# Mutating a nanobody against the oxidoreductase HTATIP2

The target is the oxidoreductase HTATIP2: MAAPGGGGSCFVLGASGATGQALLKELCAQRPFSRVTVIGRRQMSLPEGCGVAVEQAVVDFERLGEHADAFRGHDVGFCCLGTTRSKAGADGFVRVDRDYVAQAAELARAGGCKHFVLQSSQGANERSNFLYLRVKGEVEKLVEAVGFDRCTILRPAVLLCARQEFRPAEWITQRVLGFGARFFPTAYSVPVETVARAMVACVVQPSGEKVEVLENKAIHQLGKAVPQLGT

The starting nanobody, numbered sequentially along its chain: EVQLLESGGGEVQPGGSLRLSCAASGFTVSNYHLSWYRQAPGKQREWVSVIIRNDFTLYAESVKGRFTISRDNAKNTLYLQMSSLRAEDTAVYYCAKGKTPGSIYIPDYWGQGTLVTVKP

Folding the sequences together gives this model.
Amino acid sequence: MAAPGGGGSCFVLGASGATGQALLKELCAQRPFSRVTVIGRRQMSLPEGCGVAVEQAVVDFERLGEHADAFRGHDVGFCCLGTTRSKAGADGFVRVDRDYVAQAAELARAGGCKHFVLQSSQGANERSNFLYLRVKGEVEKLVEAVGFDRCTILRPAVLLCARQEFRPAEWITQRVLGFGARFFPTAYSVPVETVARAMVACVVQPSGEKVEVLENKAIHQLGKAVPQLGT
Amino acid sequence: EVQLLESGGGEVQPGGSLRLSCAASGFTVSNYHLSWYRQAPGKQREWVSVIIRNDFTLYAESVKGRFTISRDNAKNTLYLQMSSLRAEDTAVYYCAKGKTPGSIYIPDYWGQGTLVTVKP
């Protein structure tokens, strides 16, 4: 059962980020939904020539319960919400990537959302000693516990974007793995556009599984580009 | 008909320990995610810990490693074991539950609270 264009509603959290912007472009291009709501802390610029109605709901994530109406009436929720430890500090990272996400998921379920799609990370593990991976693993567990009809968790590896900042640890890893990375690029990275296409694919061609975890290889497979000859 | 009754609060010295209990009635604790919150004088109520139906637990960073949430399904009771208590842990502690089995961070039902005082 697919969600073909011309019906239904979705929301997008984190649309201002790299994956979220790519996702919004895909939703505009593929039109799997007739209505798209961007939920964020401030207004953002929308893609030009979007062929679907895009609304923006500005919310205060610290008082998210007061914004339940923004989460009401959507069939699918996409969550690309996140920050980094360097931008928000350790406490801010936990607040955004775990607490805001889990609260939004709960409000989405109460508002009728049937399928929740979460961007996580390769290596997400709630028992990890690394804060980033531990928080991603914790939020996966919390979103699963909300009890959506369908829950899809994507675990991309390193996200490739021309304008993304590199972390120093990733730079060192690239130097050590230089020749190995050339032989197995899909094991270590994925373009943000590929992640976005995979997110759309999992809602238009849903599996029979209630909870599905897509590792980096499956993301590449689902998000394969289709050549476009015209606009 | 849902009732949550906290007990076990009291005065304690810094570094001390207390065990809070929350006796539940009107629902089965094993079917719900259950939480502890606390409210210090003049401050907003804040989340402390949650236990998910499958016994996965999470803690606020300020209490991680010092507090342990647990439950006894046979007694229909939620617990919070507190150790290495500090002055900033002084608060009224509440157990909480949401309306549906899937509710985690958005509670609909609260207990009356139990006061924990850590002497300066």

All structures and binding effects described here come from prediction rather than measurement.

## Ile104→Arg/Tyr105→Leu

The predicted verdict on Ile104→Arg/Tyr105→Leu is strongly destabilizing for binding, so the starting design remains the running best. In its CDR3, Ile104 rests against target Leu142 and Ala145, while Tyr105 hydrogen-bonds to target Asp99 and covers Ala102, Gln103 and Leu142. The mutant cannot be placed reliably. A charge on a nonpolar patch and the loss of a ring are both plausible causes.

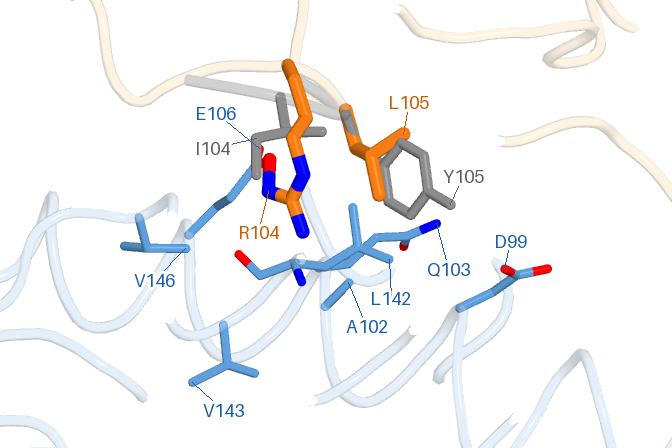
Ile104→Arg/Tyr105→Leu, with old side chains gray, new ones orange and target residues blue, including Asp99, Glu106 and Leu142. In every panel, a dashed line is a polar contact in that particular model; the discussion ignores those that don't recur across predictions.

## Leu58→His/Ser103→Arg

Taken as a pair, Leu58→His/Ser103→Arg appears to disfavor modelled binding heavily, and is set aside. Leu58 in CDR2 lies among target Arg98, Glu138 and Leu142, whereas Ser103 in CDR3 only grazes target Glu106. No dependable complex emerges for the mutant. Polar histidine may replace leucine's packing poorly, though the bulky arginine could also be responsible.

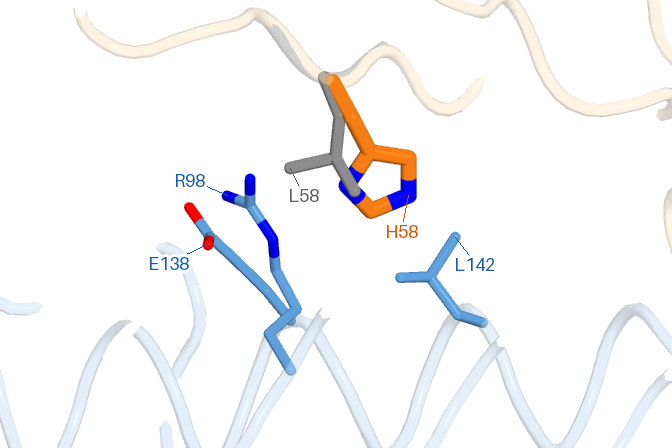
Leu58→His laid onto the earlier design's pose, beside target Arg98, Glu138 and Leu142.

## Ile106→Arg

For Ile106→Arg, the result is a gain in predicted binding, and this mutant becomes the running best. Ile106 in CDR3 touches target Glu106 and Leu107, and its backbone hydrogen-bonds to that glutamate. Arginine keeps the glutamate contacts but gives up Leu107. Elsewhere, binder His33 gains packing against target Ala145, and binder Tyr105 loses target Leu142. A positive charge near the glutamate may help, but no salt bridge appears, and the contacts do not clearly explain the gain.

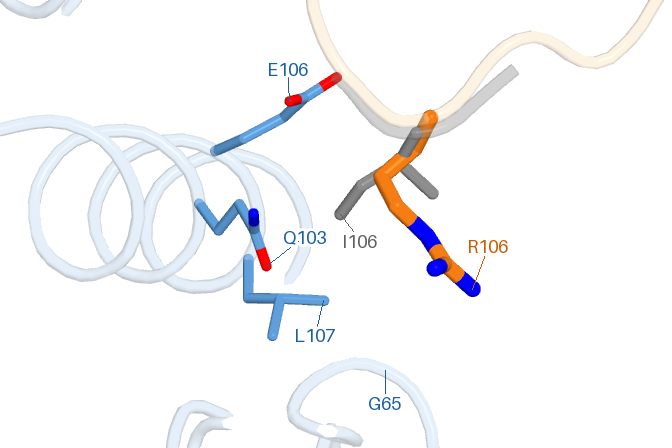
Ile106→Arg beside target Gly65, Gln103, Glu106 and Leu107.

## Phe56→His/Tyr59→Ser

The Phe56→His/Tyr59→Ser mutant is one to drop, as it is predicted to bind far worse. In CDR2, Phe56 lies against target Glu126, Glu138 and Lys141, while Tyr59 hardly reaches target Arg98. Glutamate and lysine have aliphatic stems, which may suit a phenyl ring better than a smaller, polar imidazole. Without a credible pose for the mutant, or either mutation alone, that remains an inference.

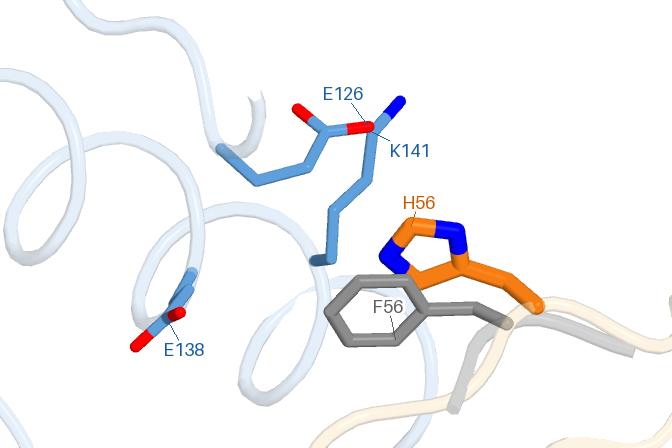
Phe56→His beside target Glu126, Glu138 and Lys141.

## Phe56→Pro/Tyr105→Thr

Carrying Phe56→Pro/Tyr105→Thr, the binder is expected to interact far more weakly than the running best, and neither mutation is kept. It loses both the ring against target Glu138 and Lys141 and the ring over target Ala102 and Gln103, and its placement becomes uncertain. Neither replacement is likely to cover the same surface, and proline may also distort CDR2.

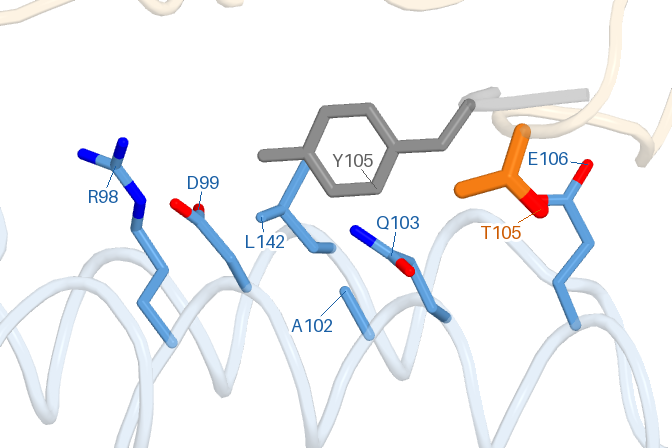
Tyr105→Thr laid onto the earlier design's pose, near target Asp99, Ala102, Gln103 and Glu106.

## Gly102→Phe

Gly102→Phe is computed to destabilize binding, so the running best stands. Gly102 in CDR3 only brushes target Glu106, Ala145 and Val146, whereas phenylalanine packs against target Arg109 and Val146. That added contact does not explain a loss. There may be a cost to giving up glycine's backbone freedom in this version of the loop.

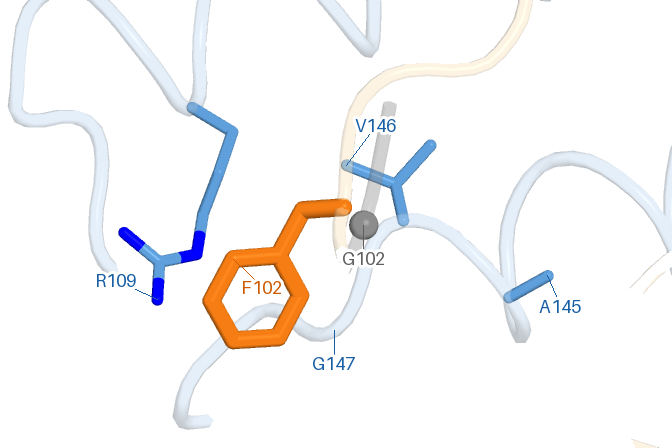
Gly102→Phe beside target Arg109, Ala145, Val146 and Gly147.

## Phe56→Leu/Tyr105→Phe

Taken together, Phe56→Leu/Tyr105→Phe appears to disfavor predicted binding, and is not carried forward. Binder Leu56 retains target Lys141 but loses Glu126 and Glu138. Binder Phe105, lacking the hydroxyl, gives up the hydrogen bond to target Asp99 and picks up Leu142. Target Arg98 also changes partners, leaving binder Leu58 for Trp47 and the backbone of Tyr59. Reduced packing at position 56 could account for the loss, though this mutant does not isolate it.

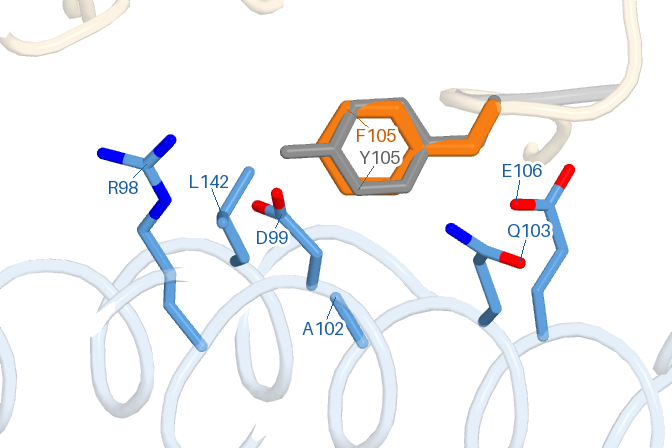
Tyr105→Phe near target Asp99, Ala102, Gln103 and Leu142.

## Tyr105→Lys

For Tyr105→Lys, modelled binding shows a large loss relative to the running best, so tyrosine stays. Its ring lies over target Ala102 and Gln103, with the hydroxyl bonded to Asp99. Lysine could in principle pair with that aspartate, yet the mutant finds no convincing binding mode. This single mutation suggests that the site values a broad ring above a complementary charge.

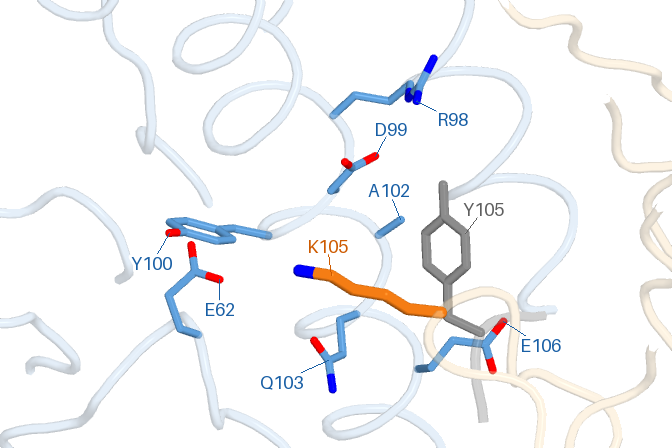
Tyr105→Lys near target Asp99, Ala102, Gln103 and Glu106.

## Leu58→Trp/Ile104→His

The Leu58→Trp/Ile104→His mutant is discarded, with far worse predicted binding. Binder Leu58 and Ile104 converge on target Leu142 from different loops, and the Ile104 backbone hydrogen-bonds to target Glu106. The new contacts cannot be assigned with confidence. Tryptophan may be too large for its space, or histidine too polar for this patch.

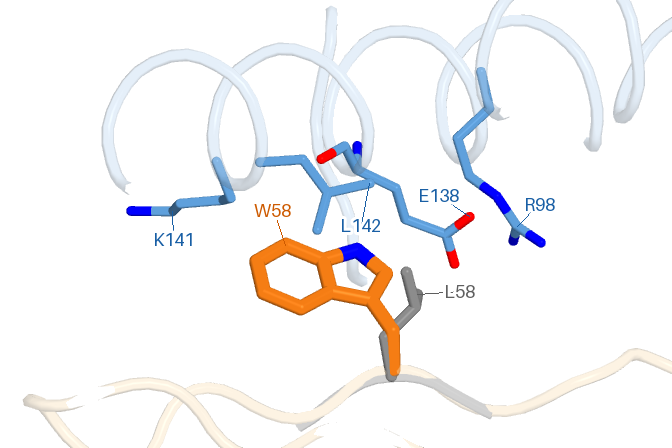
Leu58→Trp laid onto the earlier design's pose, beside target Arg98, Glu138, Lys141 and Leu142.

## Phe56→Trp/Tyr105→Lys

With Phe56→Trp/Tyr105→Lys, the computed interaction is far weaker than that of the running best, which is retained. The ring facing target Glu126, Glu138 and Lys141 grows, the ring over target Ala102 and Gln103 disappears, and no reliable pose results. Since Tyr105→Lys alone already causes a large loss, we learn little about the tryptophan.

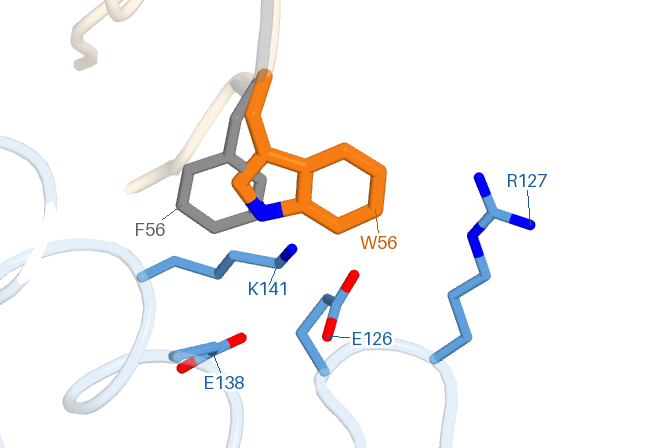
Phe56→Trp laid onto the earlier design's pose, beside target Glu126, Arg127, Glu138 and Lys141.

## Gly102→Met/Ile104→Val

The prediction for Gly102→Met/Ile104→Val is a severe destabilization of binding, and both mutations are left behind. Methionine adds bulk where glycine skims target Ala145 and Val146, and valine shortens the side chain that reaches target Leu142. The mutant's position is too uncertain to read contacts from. An altered CDR3 shape or thinner packing could be at fault.

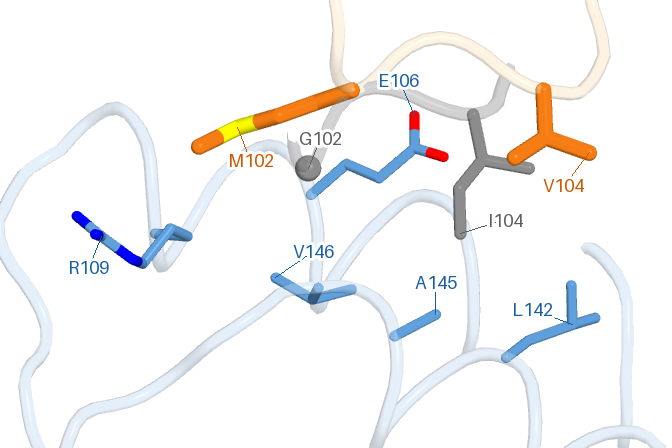
Gly102→Met/Ile104→Val beside target Glu106, Arg109, Leu142, Ala145 and Val146.

## Tyr105→Phe/Arg106→Leu

As a pair, Tyr105→Phe/Arg106→Leu appears to favor modelled binding, and becomes the running best. Binder Phe105 loses the hydrogen bond to target Asp99, keeps Ala102 and Gln103, and regains Leu142. Binder Leu106 restores packing against target Leu107, and both residues keep their backbone bonds to target Glu106. Better nonpolar packing plausibly outweighs the lost hydroxyl, though neither mutation can be credited alone. The result also casts more suspicion on leucine in the earlier Phe56→Leu/Tyr105→Phe mutant.

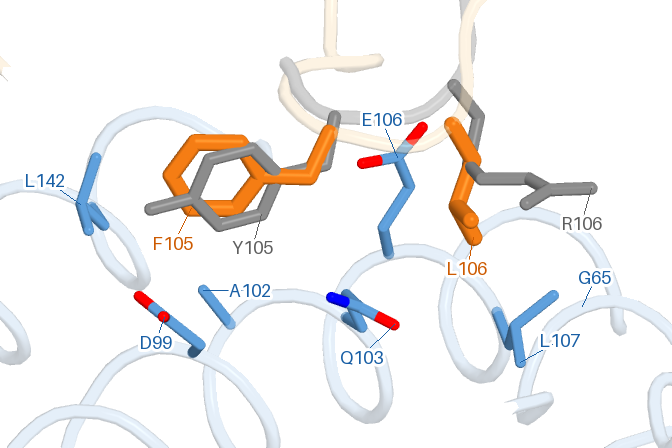
Tyr105→Phe/Arg106→Leu near target Asp99, Ala102, Gln103, Glu106, Leu107 and Leu142.

## Ile52→Thr/Gly102→Phe

For Ile52→Thr/Gly102→Phe, predicted binding improves on the running best, and both mutations are carried forward. Thr52 in CDR2 touches target Ala145, as isoleucine does, and binder Phe102 settles against target Arg109 and Val146, where glycine offers almost nothing. Binder Phe56 also gains target Leu142, and binder Leu106 gains target Gly65 and Gln103.

Phe102 has the same partners as in the unfavorable single mutant, so those contacts cannot explain the reversal. The difference may lie in Thr52, in the neighboring Phe105 and Leu106, or in their combination.

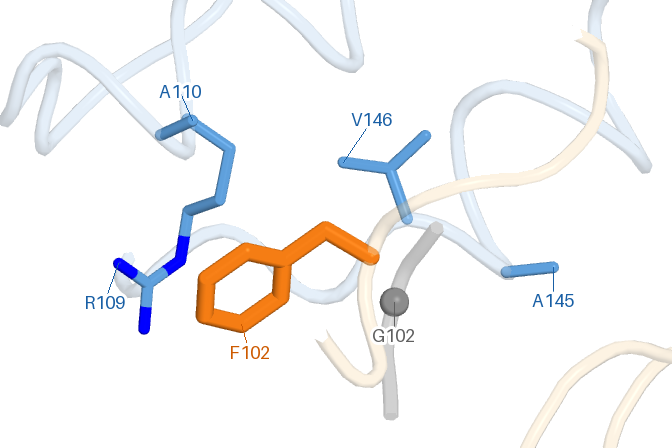
Gly102→Phe beside target Arg109, Ala110, Ala145 and Val146.

## Asn54→Ser/Leu106→Gly

The Asn54→Ser/Leu106→Gly mutant is dropped, as it is expected to bind far worse. Binder Asn54 scarcely meets target Ala145, but Leu106 packs against target Gly65, Gln103, Glu106 and Leu107 and supplies a backbone hydrogen bond. Neither replacement holds a consistent contact, although binder Ile104 gains packing against target Glu106. Removing the leucine is the likelier cause, and its side chain may help hold the backbone in bonding position.

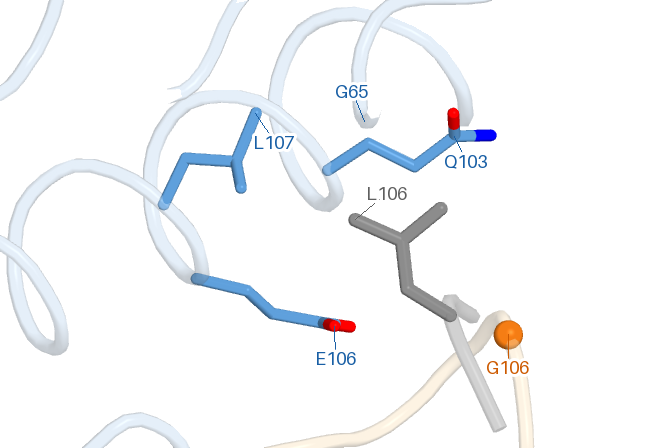
Leu106→Gly beside target Gly65, Gln103, Glu106 and Leu107.

## His33→Trp/Phe102→Arg

Carrying His33→Trp/Phe102→Arg, the binder forms a far weaker predicted interaction, leaving the running best unchanged. His33 in CDR1 rests on target Ala145 and hydrogen-bonds to its backbone, while binder Phe102 covers target Arg109 and Val146. The mutant yields no trustworthy complex. Tryptophan may not fit histidine's bonding geometry, and arginine may be repelled by target Arg109.

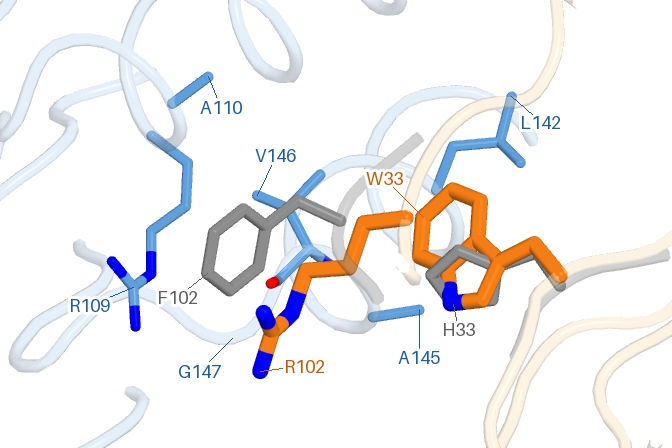
His33→Trp/Phe102→Arg near target Arg109, Leu142, Ala145 and Val146.

## The final design and what the target wants

The overall best carries Ile52→Thr/Gly102→Phe/Tyr105→Phe/Ile106→Leu. It is predicted to bind far better than the starting design, with a confidently modelled interface.

Its sequence: EVQLLESGGGEVQPGGSLRLSCAASGFTVSNYHLSWYRQAPGKQREWVSVITRNDFTLYAESVKGRFTISRDNAKNTLYLQMSSLRAEDTAVYYCAKGKTPFSIFLPDYWGQGTLVTVKP

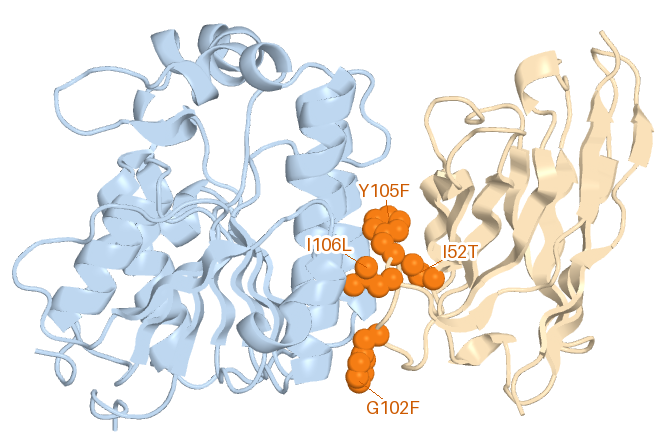
The whole final complex, with the target pale blue, the binder pale orange and side chains that differ from the start as orange spheres.

The predictions favor a binder that lays nonpolar side chains across this largely helical site, despite its many charges. CDR3 is central, with the backbone of binder residues 104 to 106 hydrogen-bonding to target Glu106. The favored side chains are isoleucine at 104 against target Leu142, an aromatic ring at 105 over target Ala102 and Gln103, and a substantial residue at 106. The hydroxyl at 105 seems dispensable. At 106, arginine improves on isoleucine, and the best design has leucine reaching target Leu107. Phenylalanine at 102 is favored only in the company of binder Thr52, Phe105 and Leu106.

Outside CDR3, the predictions favor keeping binder His33 against target Ala145, Phe56 against target Lys141 and Leu142, and Leu58 among target Arg98, Glu138 and Leu142, although these positions are only ever changed in double mutants. In the final model, framework Glu61 forms a salt bridge with target Arg134, while binder Lys64 puts a like charge near it. Neither is tested.

The predictions argue against lysine at binder position 105 and, with the uncertainty of paired mutations, against other nonaromatic residues there, glycine at 106, polar or charged residues at 104, and replacing the phenyl ring at 56.